The target is a DUF7344 domain-containing protein. Its site combines helices, a short stretch of strand and neighboring loops, with acidic side chains scattered among leucines and tyrosines.

Target sequence: MKYGDDMTPQARTPDDTDTGTDEIPSTTLFAMFANERRQQILAYLIRRPGDVLLGDLAEYIAINEGNATQEWYERICTDLYHSHLPQMRDCGLVTYDLETEAISLSVERGVLSPYLELTTNV

The binder is an antibody Fv with a heavy chain (HC) and a light chain (LC), each numbered sequentially.

Starting design: VH: EVQLVESGGGLVQPGRSLRLSCAASGFFVSFKSFNWVRQAPGKGLEWVSGIKGVGNATSYADSVQGRFTISRDNGKNSLYLQMNSLRAEDTALYFCAKLYYTRSRGFWLDVWGQGTMVTVSS VL: QSELTQPRSVSGSPGQSVTISCTGSSSFSLTRRSVHWYQQHPGKAPKLLISGNSYRASGVPDRFSGSKSGNTASLTISGLQAEDEADYYCQSYEQSLRRAVFGTGTDVTVL

Computed backbone of the complex, before any changes:
């Protein structure tokens, strides 16, 4: 139901030899970084080359929040699975593969660095 | 650190049932993938069953399909293998093991228990 | 008719090199799959040596190396030592089933 009839991005210019600029709008990036849990997800992913598994990410978040209980861990897993990862995938921030349960960044780290600097100055 | 400990093995007669347990410590079992692997005396490693971290889909070797059931209990941070209609050829050391995945390397088993012995004999 | 075939045994003297092959079958090809390697001492659980064809696990000595070419993966133990005497298994996978697929196993003897 989330797939529209138009599956092909249209170039804004006549030159289709560009590799494309599927940049995420800055307003979308600000919205994604406005949520503390998504900040933690992105901070974790920026520091790790390659894929991570949902369960491992959730454990990192639980420990980082100072509450590594079963109930809290499972709540984080559920929130990642049903809310945060789908939103971040839909806007192009992450790849989230349901078959493998693997998560990785879909953008260059340089895209995220300015926003991460704003959130890590606590 | 991280550990898996199997229990529940023993001597049973053919046709009877046995339930194996695998208790995890140092990490949570929910939202993670696992295999049961067995090794008959003097023989090689044989995959028995798997469970996915998200969605809890299960899979089984043809030799045990319909007789064995893998499950988890998040409250006890444990996995189980229910083994019904046991046969002499089910005699083996049974390991539980945690799957780990990266897109570049695929699936492997990064944490193993020490195993629990099941002997099916008259 | 194993999916992954290894030699039953290999042997070498201390300081020598041994190589263990792991070959796919017509029913299970390694050309598009990564291969992992485990060491198993008697009475112990398997221990990961190599993941993703060639990446040594943490704490594994440099004398263990892995490679894959086409339908055959190889584990090489150089500078063979007495503690390397063990069984060795290659492992690949069936992704949709979350199934580990093990080789037939190789008994390494240090002479």
């Amino acid at each position: 139901m989330k797939y529209g009839d138009d599956m092909t991005p249209q170039a804004r210019t006549p030159d289709d030899t560009d590799t494309g600029t599927d940049e995420i709008p800055s307003t979308t990036l600000f919205a994604m970084f406005a949520n503390e849990r998504r900040q933690q997800i992105l901070a974790y992913l920026i520091r790790r080359p390659g894929d991570v598994l949902l369960g491992d990410l959730a454990e990192y978040i639980a420990i980082n929040e100072g509450n590594a209980t079963q109930e809290w861990y499972e709540r984080i897993c559920t929130d990642l699975y049903h809310s945060h990862l789908p939103q971040m995938r839909d806007c192009g921030l992450v790849t989230y593969d349901l078959e493998t349960e693997a998560i990785s960044l879909s953008v260059e780290r340089g895209v995220l660095s300015p926003y991460l600097e704003l959130t890590t100055n606590v | 650190e991280v550990q898996l400990v199997e229990s529940g093995g023993g001597l049973v007669q053919p046709g009877r049932s046995l339930r194996l347990s695998c208790a995890a410590s140092g990490f949570f079992v929910s939202f993670k993938s696992f295999n049961w692997v067995r090794q008959a005396p003097g023989k090689g490693l044989e995959w028995v069953s798997g469970i996915k971290g998200v969605g809890n889909a299960t899979s089984y070797a043809d030799s045990v399909q319909g007789r064995f059931t893998i499950s988890r209990d998040n409250g006890k941070n444990s996995l189980y293998l229910q083994m019904n209609s046991l046969r002499a050829e089910d005699t083996a050391l049974y390991f539980c093991a945690k799957l780990y995945y990266t897109r570049s390397r695929g699936f492997w088993l990064d944490v193993w228990g020490q195993g629990t012995m099941v002997t099916v004999s008259s | 008719q194993s999916e992954l075939t290894q030699p039953r045994s290999v042997s070498g003297s201390p300081g020598q090199s041994v190589t263990i092959s792991c070959t796919g079958s017509s029913s299970f090809s390694l050309t598009r799959r990564s291969v992992h390697w485990y060491q198993q001492h008697p009475g112990k659980a398997p221990k990961l040596l190599i993941s993703g064809n060639s990446y040594r696990a943490s704490g594994v000595p440099d004398r263990f190396s892995g490679s894959k070419s086409g339908n055959t993966a190889s584990l090489t133990i150089s500078g063979l030592q007495a503690e390397d005497e063990a069984d060795y298994y290659c492992q690949s996978y069936e992704q949709s089933l979350r199934r580990a697929v093990f080789g037939t196993g190789t008994d390494v003897t240090v002479l």

At the start, HC Phe28, Phe31 and Lys32 face the target's helices, while HC Lys52, Val54 and Tyr101 and LC Arg98 meet the stretch from target Glu99 to Ala102. All structures and outcomes here are computed rather than measured, so real binding may differ.

## Round 1: HC position 53

Q: Would changing HC glycine 53 to leucine be preferred over the starting design?

A: No, predicted binding is far worse. The glycine's backbone hydrogen-bonds to target Glu101, but the leucine variant cannot be placed reliably on the target. The loop may need glycine's small size or flexibility.

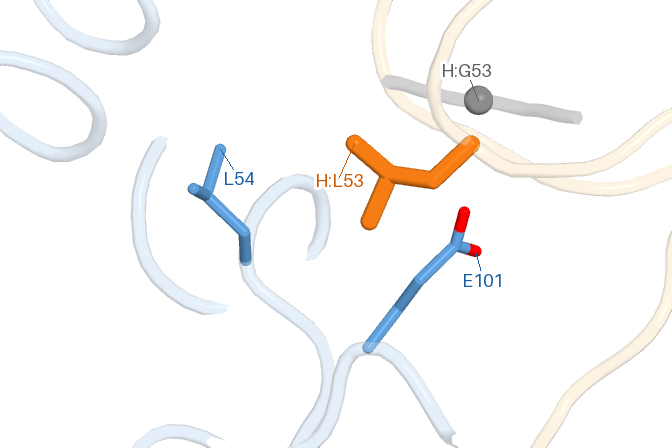
HC glycine 53 to leucine, with the old residue in gray, the new in orange, and target Leu54 and Glu101 in blue. Dashes in these pictures mark polar contacts in a single prediction; only those that persist from model to model count as bonds in the text.

## Round 2: HC position 102

Q: Is HC threonine 102 to proline predicted to make a better binder?

A: No, it is predicted to be worse than the start. Proline rests against target Asp51, which threonine only grazes. Hydrogen bonds appear from HC Lys52 to target Glu99 and from HC Tyr101 to target Glu101, but that tyrosine loses its packing against target Ala102. Proline's rigid backbone may cost more than the new contacts repay.

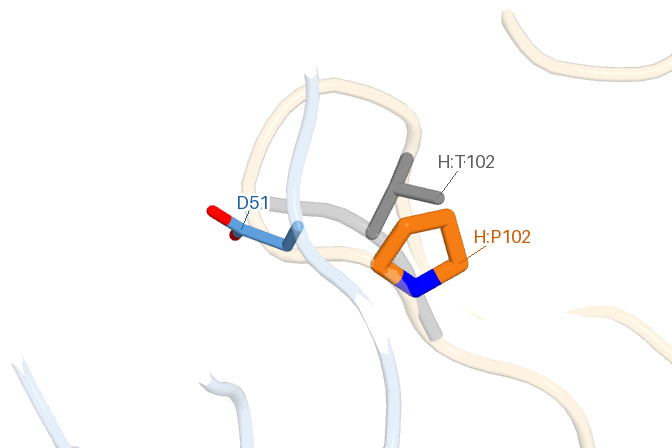
HC threonine 102 to proline, beside target Asp51.

## Round 3: LC position 98

Q: Before ordering LC arginine 98 to histidine, should we expect better or worse binding than the start?

A: Better; predicted binding improves, making this the best design so far. Arginine's salt bridge and hydrogen bond with target Glu99 give way to a faint contact. Meanwhile, HC Lys52 gains a hydrogen bond to that glutamate's backbone, and HC Tyr100 gains one to target Asp56. These gains may outweigh the local loss.

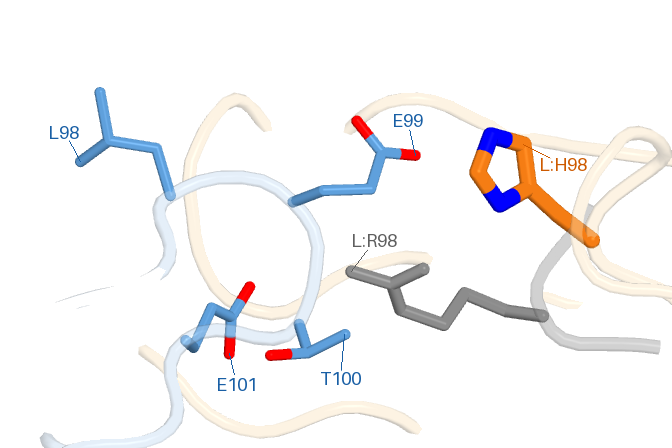
LC arginine 98 to histidine, with target Leu98, Glu99, Thr100 and Glu101.

## Round 4: HC position 102

Q: How would binding shift with HC threonine 102 to serine?

A: It is predicted to stay about level with the best design so far, so threonine remains. Threonine now lies against target Asp51, while serine, a methyl group smaller, hardly reaches it. That packing seems to matter little.

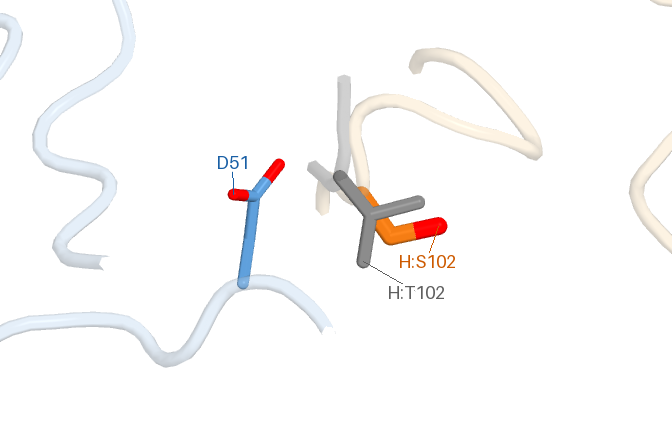
HC threonine 102 to serine, beside target Asp51.

## Round 5: HC position 28

Q: What is the predicted effect of HC phenylalanine 28 to leucine?

A: Decline, and a large one. Phenylalanine nestles among target Glu59, Ala68, Thr69, Gln70 and Tyr73, with a backbone hydrogen bond to the glutamate. Leucine yields no trustworthy model of the complex, suggesting that this patch needs a broad, flat ring.

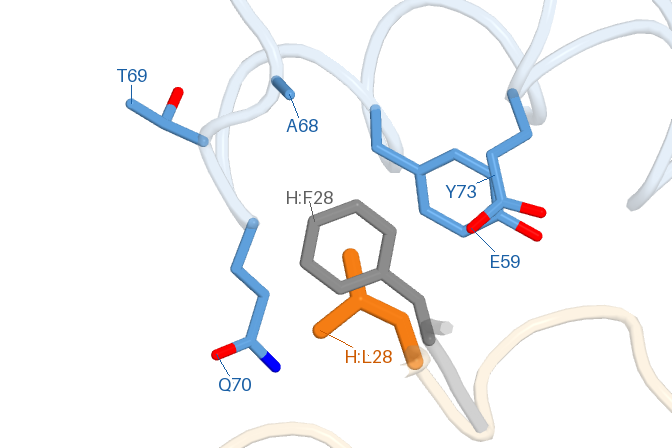
HC phenylalanine 28 to leucine, among target Glu59, Ala68, Thr69, Gln70 and Tyr73.

## Round 6: HC position 100

Q: Would HC tyrosine 100 to asparagine be preferred over the best design so far?

A: Yes, it is predicted to bind better, and the edit is kept. Tyrosine leans on target Leu53 and hydrogen-bonds to target Asp56, whereas asparagine merely brushes the leucine. The contacts do not explain the gain.

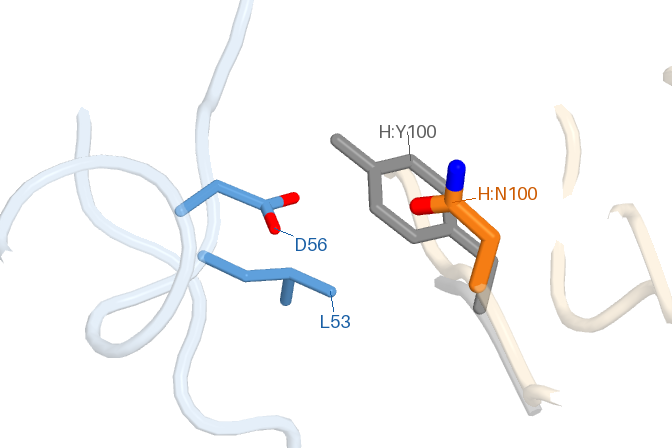
HC tyrosine 100 to asparagine, near target Leu53 and Asp56.

## Round 7: HC position 32 and LC position 98

Q: Is HC lysine 32 to arginine, together with LC histidine 98 to arginine, predicted to make a better binder?

A: Yes, predicted binding improves, and both edits carry forward. Lysine sits against target Gly55 and forms a salt bridge with target Glu59. Arginine keeps both contacts, adding a salt bridge to the target's Asp56 and hydrogen bonds to its Tyr73 and Gly55 backbone. Its broad, charged tip can serve several partners at once.

The restored LC Arg98 pairs with target Glu99 again, and HC Lys52 gains contacts with target Leu98 and Glu101. HC Phe28 loses touch with target Glu59, and HC Ser30 loses its hydrogen bond to target Glu74. Because the edits come together, neither can take the credit alone.

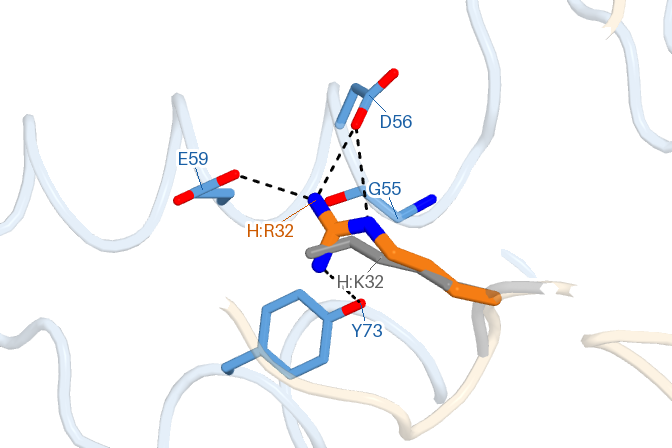
HC lysine 32 to arginine, with target Gly55, Asp56, Glu59 and Tyr73.

## Round 8: HC positions 32 and 100

Q: If we order HC arginine 32 to tryptophan with HC asparagine 100 to histidine, should we expect better or worse binding?

A: Far worse; predicted binding drops well below the best design so far. Tryptophan lies against target Leu53, Gly55 and Asp56 and still hydrogen-bonds to target Tyr73, but both salt bridges vanish. Histidine makes fuller contact with target Leu53 than asparagine does. The lost charge is a plausible cause, though the edits are not separated.

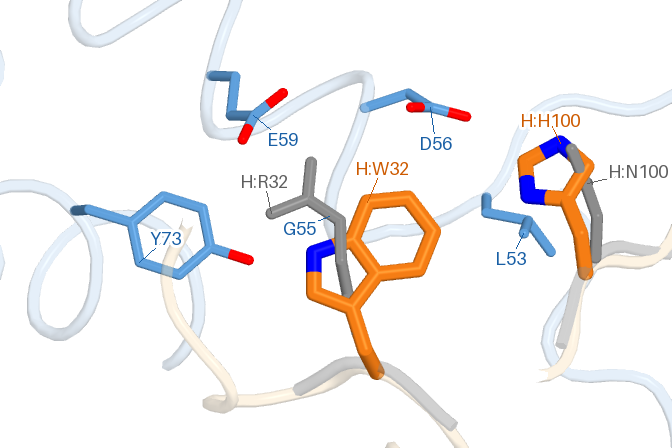
HC arginine 32 to tryptophan and HC asparagine 100 to histidine, with target Leu53, Gly55, Asp56, Glu59 and Tyr73.

## Round 9: HC position 32 and LC position 95

Q: How would binding shift with HC arginine 32 to leucine plus LC glutamine 95 to histidine?

A: It is expected to weaken greatly, and neither edit is kept. No dependable bound arrangement emerges. The glutamine only skims target Glu99 and Thr100, so suspicion falls on losing arginine's salt bridges, though histidine may contribute.

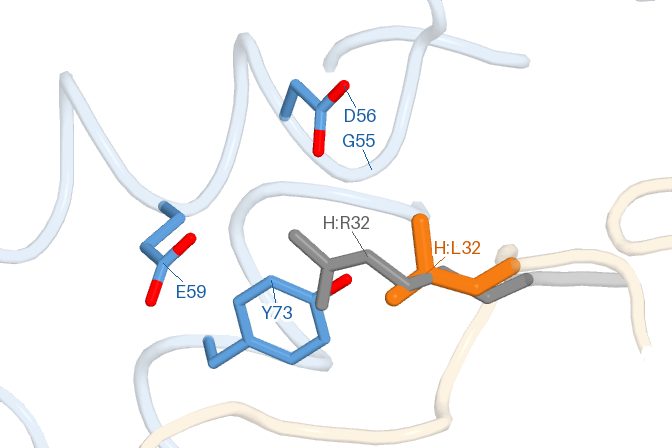
HC arginine 32 to leucine, with target Gly55, Asp56, Glu59 and Tyr73.

## Round 10: LC position 53

Q: What is the predicted effect of LC asparagine 53 to aspartate?

A: Negligible, so the best design so far stands. Neither residue makes lasting contact with the target, which probably leaves the added charge too distant to matter.

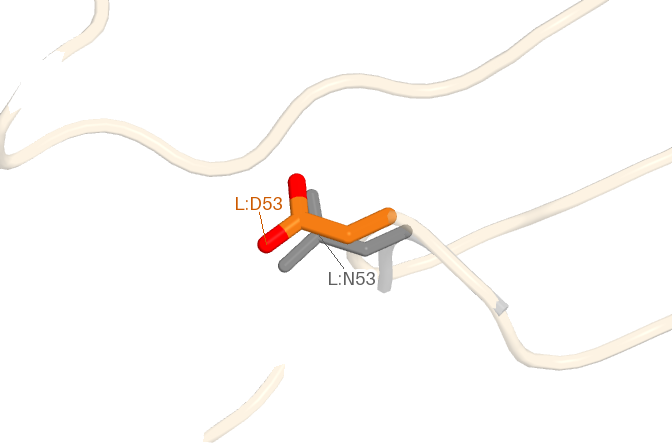
LC asparagine 53 to aspartate, with no target residue close enough to draw.

## Round 11: HC position 54

Q: Would HC valine 54 to asparagine be preferred over the best design so far?

A: No, modelled binding is far worse. Both residues sit against target Tyr81 and Glu101 and make a backbone hydrogen bond to the latter. Elsewhere, HC Arg32 loses its hydrogen bond to target Tyr73, and HC Lys52 and LC Arg98 lose their salt bridges to target Glu99. Burying a polar amide against the ring of target Tyr81 may be costly where nonpolar valine fits comfortably.

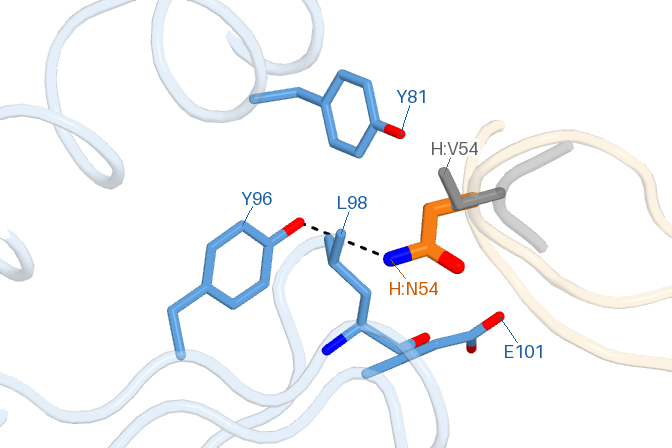
HC valine 54 to asparagine, with target Tyr81, Tyr96, Leu98 and Glu101.

## Round 12: HC position 32

Q: Is HC arginine 32 to valine predicted to make a better binder?

A: No, it is predicted to be far worse, and arginine stays. Short, uncharged valine loses the salt bridges and hydrogen bonds, keeping only a glancing contact with target Tyr73. HC Ser30 regains its hydrogen bond to target Glu74, apparently too little to compensate. This single edit supports the importance of arginine's reach and charge.

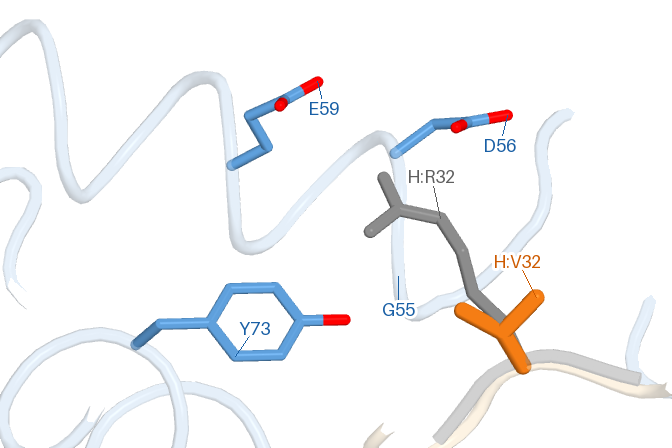
HC arginine 32 to valine, with target Gly55, Asp56, Glu59 and Tyr73.

## Round 13: HC position 103

Q: Before ordering HC arginine 103 to lysine, should we expect better or worse binding?

A: Neither; predicted binding is about the same, and the edit is not adopted. Lysine preserves the backbone hydrogen bond to target Asp51 but loses the salt bridge, which therefore seems dispensable.

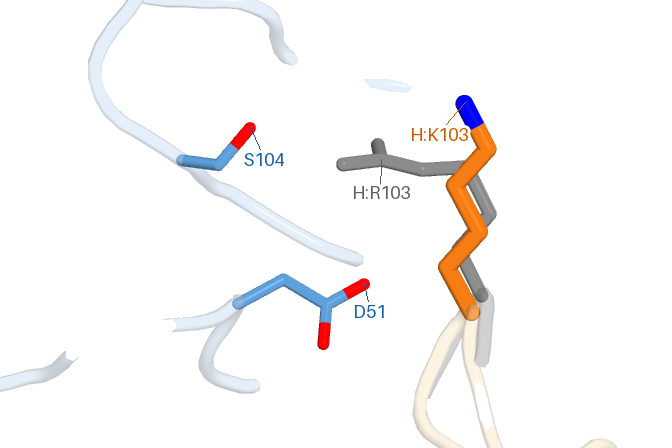
HC arginine 103 to lysine, near the target's Asp51 and Ser104.

## Round 14: HC position 104 and LC position 95

Q: How would binding shift with HC serine 104 to threonine plus LC glutamine 95 to leucine?

A: It is expected to hold about steady, so neither edit carries forward. Threonine gives up serine's faint contact with target Asp51, while leucine settles against target Glu99, which glutamine scarcely reaches. HC Lys52 and LC Arg98 both lose their salt bridges to that glutamate. Either the new packing compensates or those bridges contribute little.

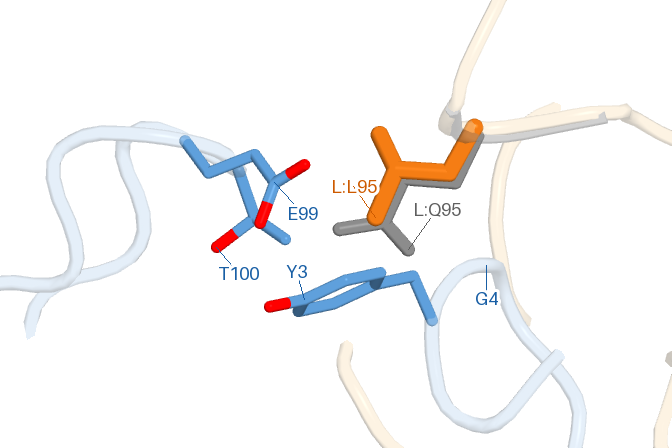
LC glutamine 95 to leucine, with the old binder laid onto the new pose beside target Tyr3, Gly4, Glu99 and Thr100.

## What this target wants

The overall best design comes from round 7 and is predicted to bind far better than the start. It carries HC lysine 32 to arginine and HC tyrosine 100 to asparagine, with LC position 98 back at its original arginine.

Final design: VH: EVQLVESGGGLVQPGRSLRLSCAASGFFVSFRSFNWVRQAPGKGLEWVSGIKGVGNATSYADSVQGRFTISRDNGKNSLYLQMNSLRAEDTALYFCAKLNYTRSRGFWLDVWGQGTMVTVSS VL: QSELTQPRSVSGSPGQSVTISCTGSSSFSLTRRSVHWYQQHPGKAPKLLISGNSYRASGVPDRFSGSKSGNTASLTISGLQAEDEADYYCQSYEQSLRRAVFGTGTDVTVL

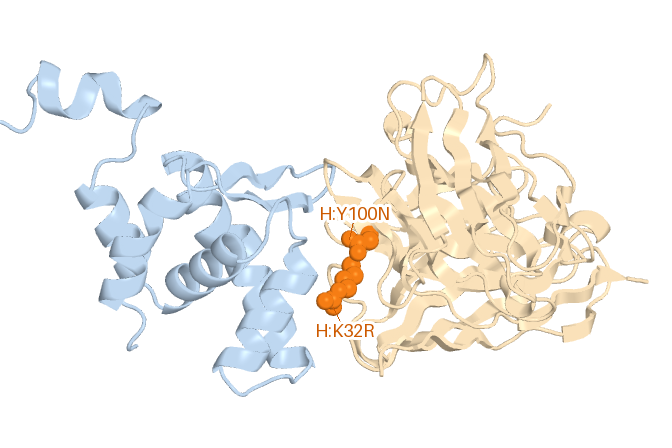
The final complex, with the target in pale blue, the binder in pale orange and side chains that differ from the start as orange spheres.

The predictions favor an interface carried mainly by the HC. They want a long, positive arginine at HC position 32 spanning target Asp56 and Glu59, an aromatic ring at HC position 28 beside target Tyr73, and glycine and nonpolar valine at HC positions 53 and 54 near target Glu101. Asparagine is preferred to tyrosine at HC position 100. HC Phe31, Lys52 and Tyr101 also make contacts, but their alternatives are untested.

Conservative swaps at HC positions 102 and 103 look tolerated, as does losing salt bridges to target Glu99. The predictions argue against an uncharged side chain at HC position 32, losing the ring at HC 28, bulk at HC 53, a polar amide at HC 54 and proline at HC 102.